Side-chain swaps in a minibinder against an MqsR family toxin

The target is a type II toxin-antitoxin system toxin of the MqsR family, from Parabacteroides.

Target sequence: MATEDEVSQFLSQFQTKLTIFNIVFVDREKNRNALMELGITSNMRLEIIKNLVVEDYSHTITDNLLYGYGEMWVFGKDLNGEEIYIKISLGKANKSTICISFHKAEQKMAYPYKNN

Starting binder, 82 residues: MTSEEILEELEKIKEFFKKAVENFIERYNKGNKSDAEDSFDIAYVLAMQAVDEIAKSAKSEEDKKAVEEAKEFLKKLKKKYL

A model of the two together, with the target as the first chain:
Amino acid sequence: MATEDEVSQFLSQFQTKLTIFNIVFVDREKNRNALMELGITSNMRLEIIKNLVVEDYSHTITDNLLYGYGEMWVFGKDLNGEEIYIKISLGKANKSTICISFHKAEQKMAYPYKNN
Amino acid sequence: MTSEEILEELEKIKEFFKKAVENFIERYNKGNKSDAEDSFDIAYVLAMQAVDEIAKSAKSEEDKKAVEEAKEFLKKLKKKYL
């Protein structure tokens, strides 16, 4: 579980890298179908990712076999009453950031830093 | 890079991704399906980025064709398993 400060630091680094090196969207069936199912454009998807805040944070995933990509960071966002599961990574130094997942959440998500 | 060096590096990238397929199958079969899919997709992004880096050195049509064939190999292999 990342601290609130670590989430804030990650988001700052991610937004900086996104501006410089852009973002790669992983080609998965759920990701391919998500824009149509949510009724949004690819530009709207990018804007949602750009505007993620600490309160949107859910959890961090560390996998032994991520080929040097470090951690995957999971966020959730409400869009028109739908909970959206967003999984992103910084990617390698001087390479694009990565969106691994962007689709409707399949299970209710927890938000440790959200004011309820 | 020479044409020979380009081909050598492209083969290394193909071998890297073939190993990633083996890792994917093993992890998927052990029941770690989500982790297997994530790591496999990350490996694919890495392989494609590596090919794009080699592509910066591909000047001849022969070299450019080799780069394109490597990308097609990676894409086909990716689609076969995920």

The target's site is mostly loops and strands, with nonpolar L65, L66, Y67, Y69, M72, I98 and I100 alongside charged R28, D63, K87, K92 and K95. The binder meets it with helices 1 and 2. All structures and binding outcomes here are computed predictions, not measurements. Each variant is compared with the parent sequence, the best design up to that point.

1. D38E lengthens a helix 2 aspartate that forms salt bridges with target R28 and K87 and rests against M72. The prediction is a large loss in affinity. The variant has no reliable docking arrangement. Since the charge is unchanged, the extra methylene probably misplaces the carboxylate. The parent stays.

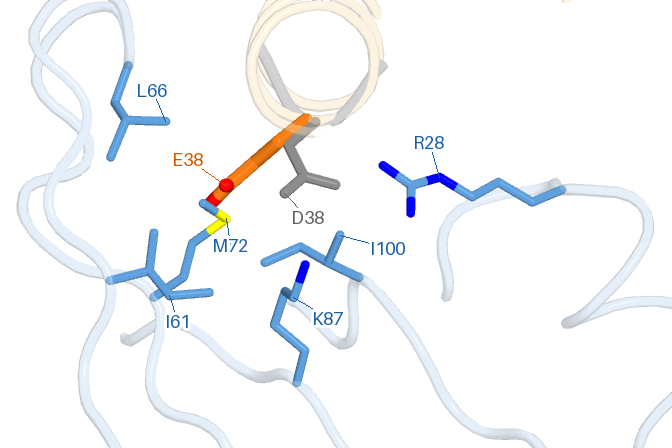
D38E laid onto the parent's pose near target R28, M72 and K87, with the old side chain gray, the new one orange and target residues blue. Only one of the repeated predictions is pictured each time, with dashes for its possible hydrogen bonds; the text counts only contacts that most of the models share.

2. D41S, V45I and E53D come together on helix 2. D41 touches target V26 and pairs with R28, V45 meets I98, and E53 pairs with K95. These swaps leave predicted affinity about the same. S41 keeps only V26, while I45 and D53 keep their partners. Binder E37 and K78 gain salt bridges to target R28 and D27, and binder Q49 loses a hydrogen bond. Gains and losses may cancel, and the parent stays.

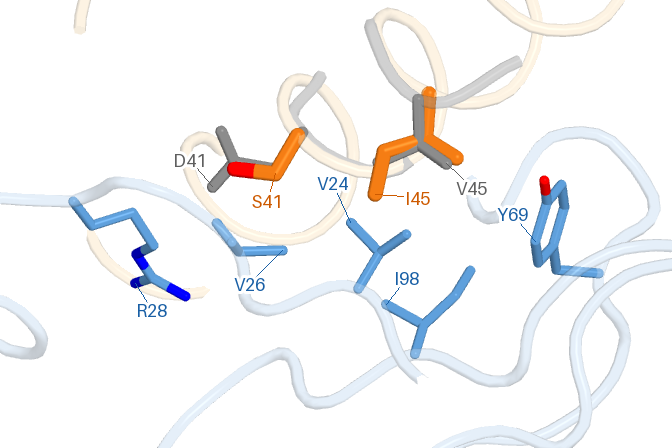
V45I and D41S near target V26, R28 and I98.

3. S39R, A43K and L46S alter helix 2, where S39 grazes target D63, L65 and Y67, A43 sits against Y67, and L46 contacts Y67, Y69 and K92. Predicted binding strength shrinks, and no dependable pose emerges. Two long cations may crowd the target's L65 to Y67 loop, but no single swap can be blamed. None is kept.

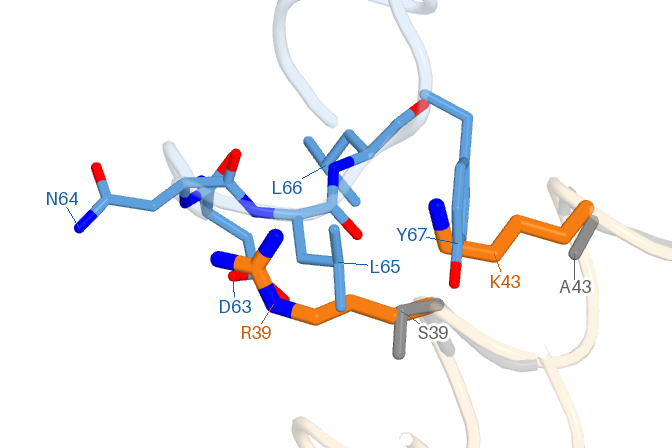
S39R and A43K laid onto the parent's pose beside target D63 through Y67.

4. I42L changes a helix 2 residue lying against target L66 and Y69. Modelling suggests better binding. The pose shifts, L42 reaches target L66, G70, M72 and I100, and binder D35 and E37 gain salt bridges to target K87 and R28. Leucine branches farther from the backbone, which probably fits this nonpolar patch better. This variant becomes the parent.

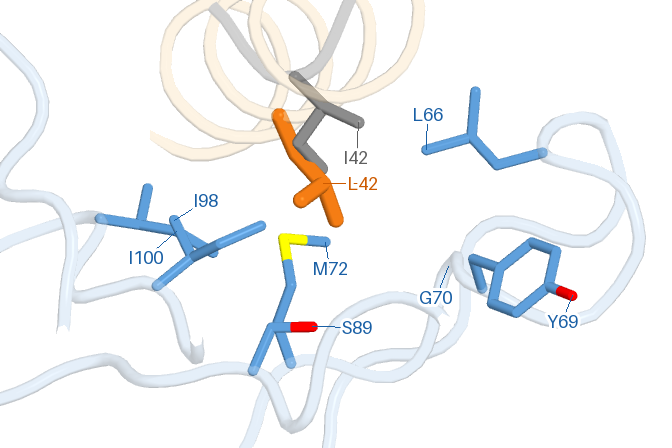
I42L among target L66, Y69, G70, M72 and I100.

5. D35R reverses the charge of a helix 2 residue now paired with target K87. The variant is predicted to bind far less tightly than the parent, and its placement is uncertain. In this pose, arginine likely trades attraction to the lysine for repulsion. The swap is dropped.

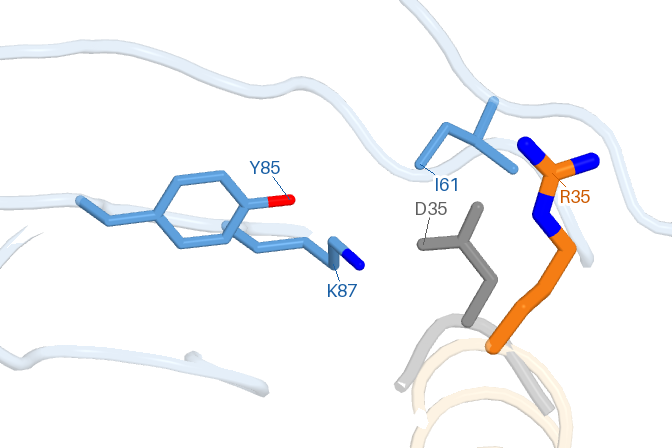
D35R near target I61, Y85 and K87.

6. S34Y, L46M and K56E are combined. Binder S34 brushes target K30, L46 contacts L66, Y69 and K92, and K56 lies near the like-charged K95. The expected result is a large drop in affinity. Y34 gains target Y85 and H103, M46 meets Y69 and I98, and E56 has no lasting partner. Binder D38 loses target K30, and binder L82 loses R28. Those losses may contribute, but the swaps cannot be separated. The parent stays.

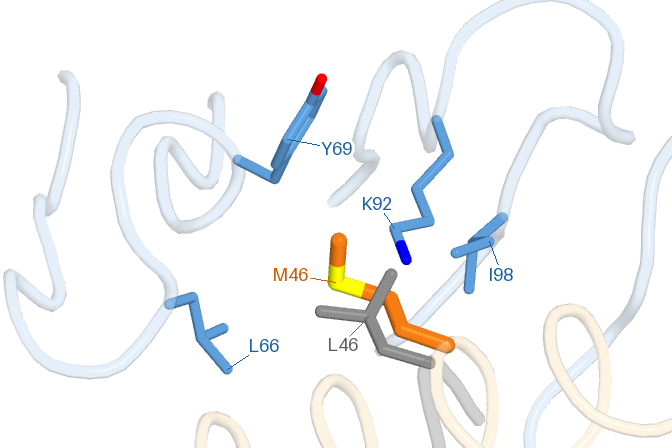
L46M near target L66, Y69, K92 and I98.

7. L82I changes the binder's last residue, which leans on target R28. The swap sharply decreases predicted affinity. I82 makes no persistent contact, and binder D38 loses its salt bridge to target K30. Isoleucine may reach the arginine less well, though these contacts hardly explain so large an effect. L82 stays.

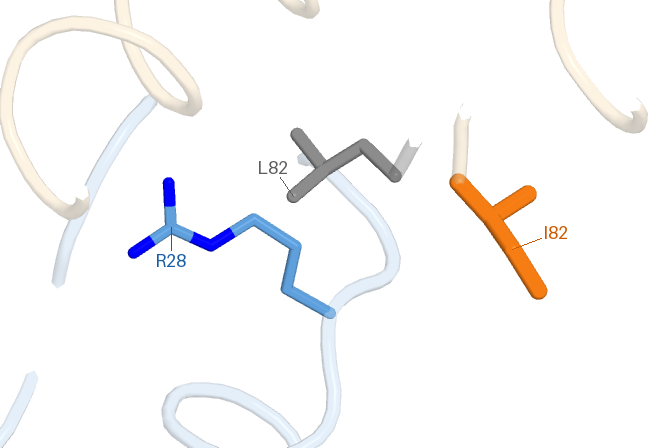
L82I beside target R28.

8. D35R, L46S and Q49E are combined on helix 2. D35 pairs with target K87, L46 contacts L66, Y69 and K92, and Q49 hydrogen-bonds to S96. Predicted binding strength grows. In a shifted pose, R35 pairs with target D63 and bonds to the T62 backbone, S46 hydrogen-bonds to Y69 and K92, and E49 bonds to Y69 and touches K95. Helix 1 gains contacts with target L65 and Y67. D35R fared badly alone, so the shift plausibly gives arginine an acidic partner. All three swaps enter the parent.

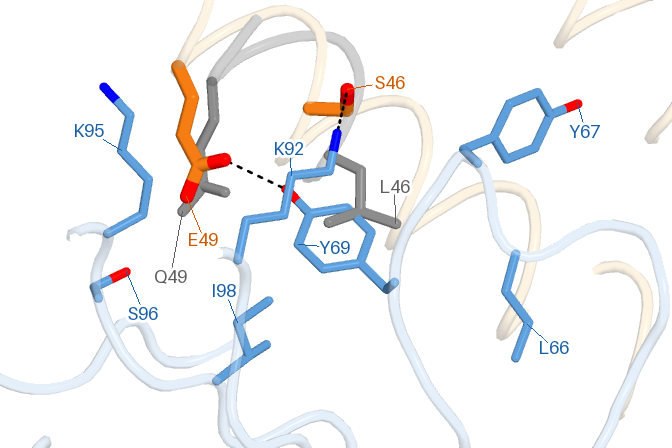
L46S and Q49E near target Y69, K92, K95 and S96.

9. R35D restores aspartate where arginine engages target T62 and D63. Modelling suggests much poorer binding, with no trustworthy pose. The aspartate would presumably now face the negative D63, so the preferred charge here seems to depend on the accompanying swaps. R35 stays.

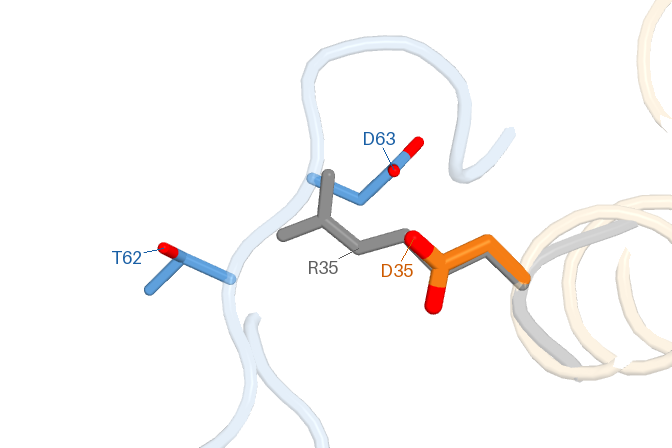
R35D laid onto the parent's pose near target T62 and D63.

10. D38N, V45I and A66K come together. Binder D38 bridges target R28 and K87, V45 meets I98, and A66, on helix 3, has no regular contact. The variant is predicted to bind far less tightly. N38 holds both partners by hydrogen bonds instead of salt bridges, I45 keeps I98, and K66 stays clear of the target. The lost charge is the likeliest cause, though it is not isolated. The parent stays.

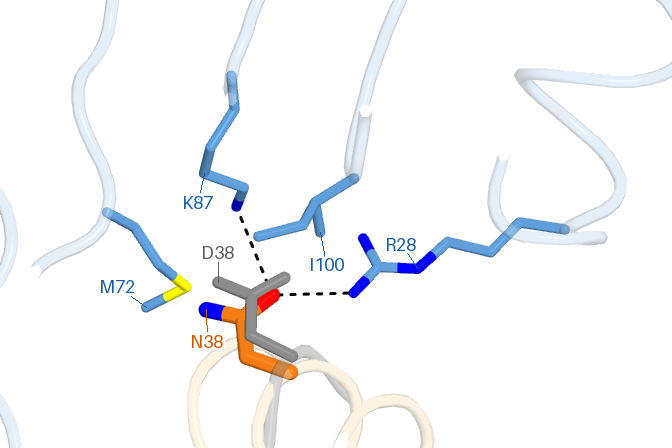
D38N near target R28, M72, K87 and I100.

11. N23W replaces a helix 1 residue that touches target L65 and hydrogen-bonds to Y67. A large loss in affinity is predicted. W23 touches both but lacks the hydrogen bond, while binder A20 loses target Y67 and V45 loses I98. The bulky ring may disturb how both helices sit. N23 stays.

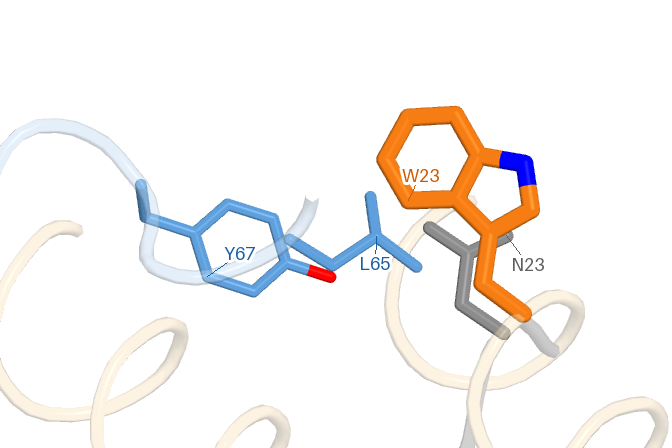
N23W against target L65 and Y67.

12. S39F replaces a helix 2 serine that hydrogen-bonds to the backbone of target L65. Computed affinity decreases steeply. F39 contacts target D63, L65, L66, Y67 and M72, but binder D41, L42 and V45 lose packing against R28, L66 and I98, respectively. The ring probably wedges the helix away from its other partners. S39 stays.

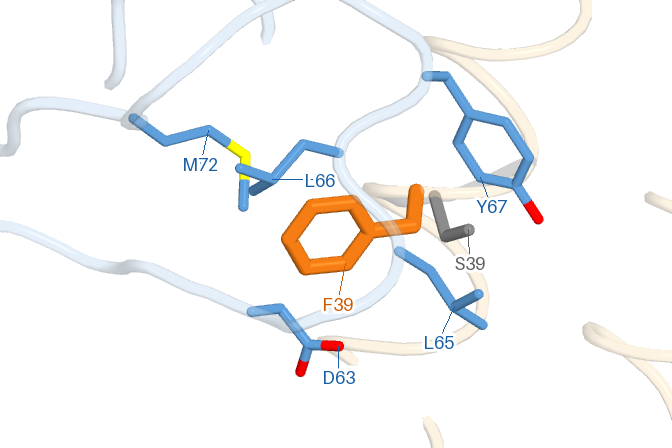
S39F among target D63, L65, L66, Y67 and M72.

13. E37Y changes a helix 2 glutamate that only skims target R28. Predicted binding strength shrinks greatly, and the variant finds no convincing placement. So light a contact does not explain this, though losing negative charge near the arginine could matter. E37 stays.

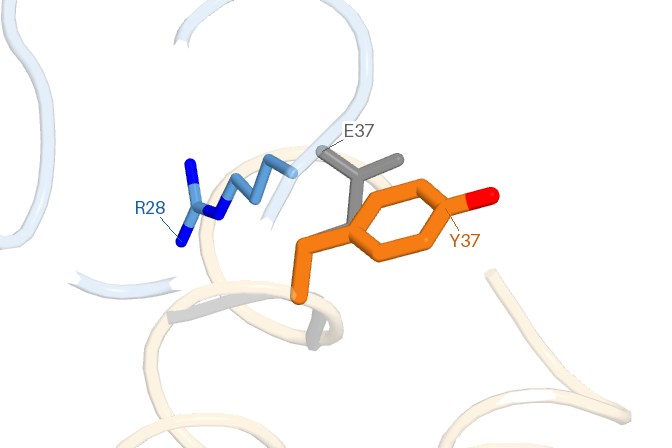
E37Y laid onto the parent's pose beside target R28.

14. D41S, now alone, removes a helix 2 carboxylate that touches target V26 and pairs with R28. Modelling suggests better binding. S41 keeps V26, while binder E37 pairs with target R28 and helix 3's K78 pairs with target D27, despite nearing R32. Serine may free R28 for E37. The same salt bridges formed in variant 2 without a net gain, so context seems to matter. D41S joins the parent.

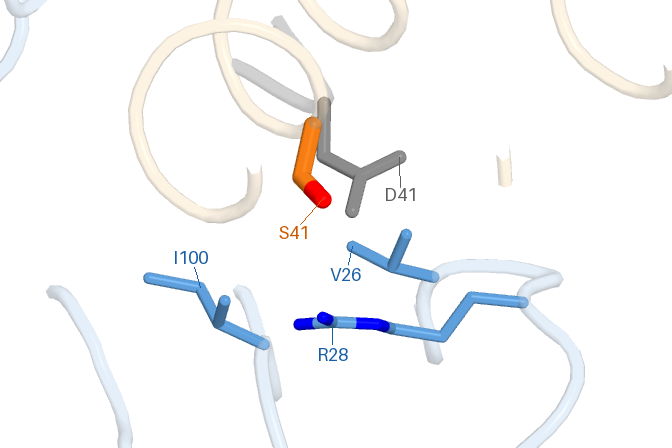
D41S near target V26, R28 and I100.

15. E53D shortens the helix 2 acid paired with target K95. The variant is predicted to bind about as tightly as the parent. D53 keeps the salt bridge, and binder K56 comes near the like-charged K95. The flexible target lysine probably accommodates either length. E53 stays.

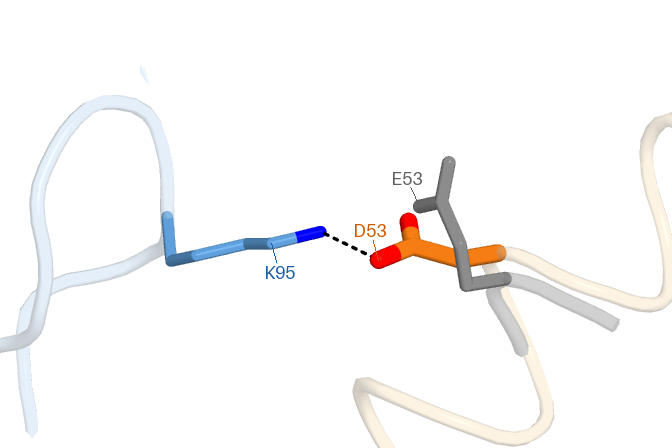
E53D beside target K95.

16. L42S replaces the helix 2 leucine nestled among target L66, Y69, M72, I98 and I100. The prediction is a large loss in affinity, without a credible pose. A small polar side chain likely leaves this hydrophobic patch unfilled. L42 stays.

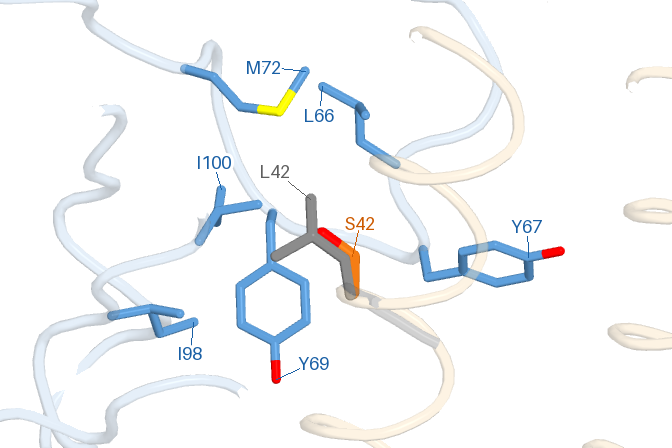
L42S laid onto the parent's pose among target L66, Y69, M72, I98 and I100.

The best design overall is variant 14, carrying D35R, D41S, I42L, L46S and Q49E. It is predicted to bind far better than the start, with a confidently modelled interface.

Final sequence: MTSEEILEELEKIKEFFKKAVENFIERYNKGNKSRAEDSFSLAYVSAMEAVDEIAKSAKSEEDKKAVEEAKEFLKKLKKKYL

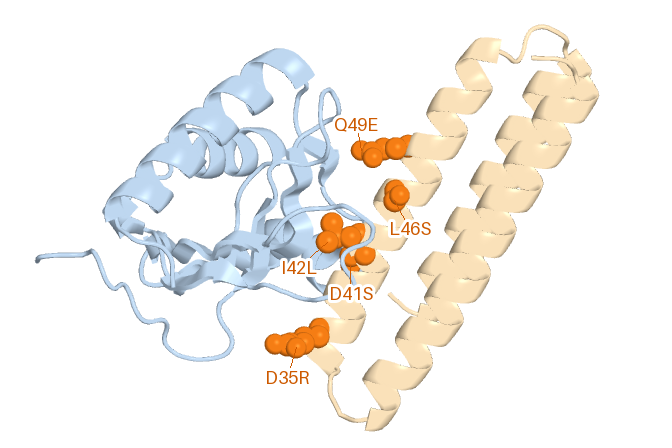
The final complex, with the target pale blue, the binder pale orange and side chains that differ from the start as orange spheres.

The predictions favor a hydrophobic anchor on helix 2 surrounded by well-placed polar groups. At binder position 42, leucine suits the target's L66, Y69, M72, I98 and I100 patch better than isoleucine or serine, with binder V45 packing alongside. Position 38 favors aspartate between target R28 and K87. Binder E37 also pairs with R28, while position 41 favors serine in the final setting. Binder R35 facing target D63 is favored together with S46 and E49, which hydrogen-bond to target Y69. Either acid serves at binder 53, opposite target K95. On helix 1, F16, A20, N23 and R27 cover target L65 and Y67, and leucine is preferred to isoleucine at the binder's end.

The predictions disfavor aromatic side chains at binder 23, 37 and 39, a longer acid at 38 and probably a neutral residue there. They also disfavor choosing the charge at 35 without regard to whether it faces target K87 or D63.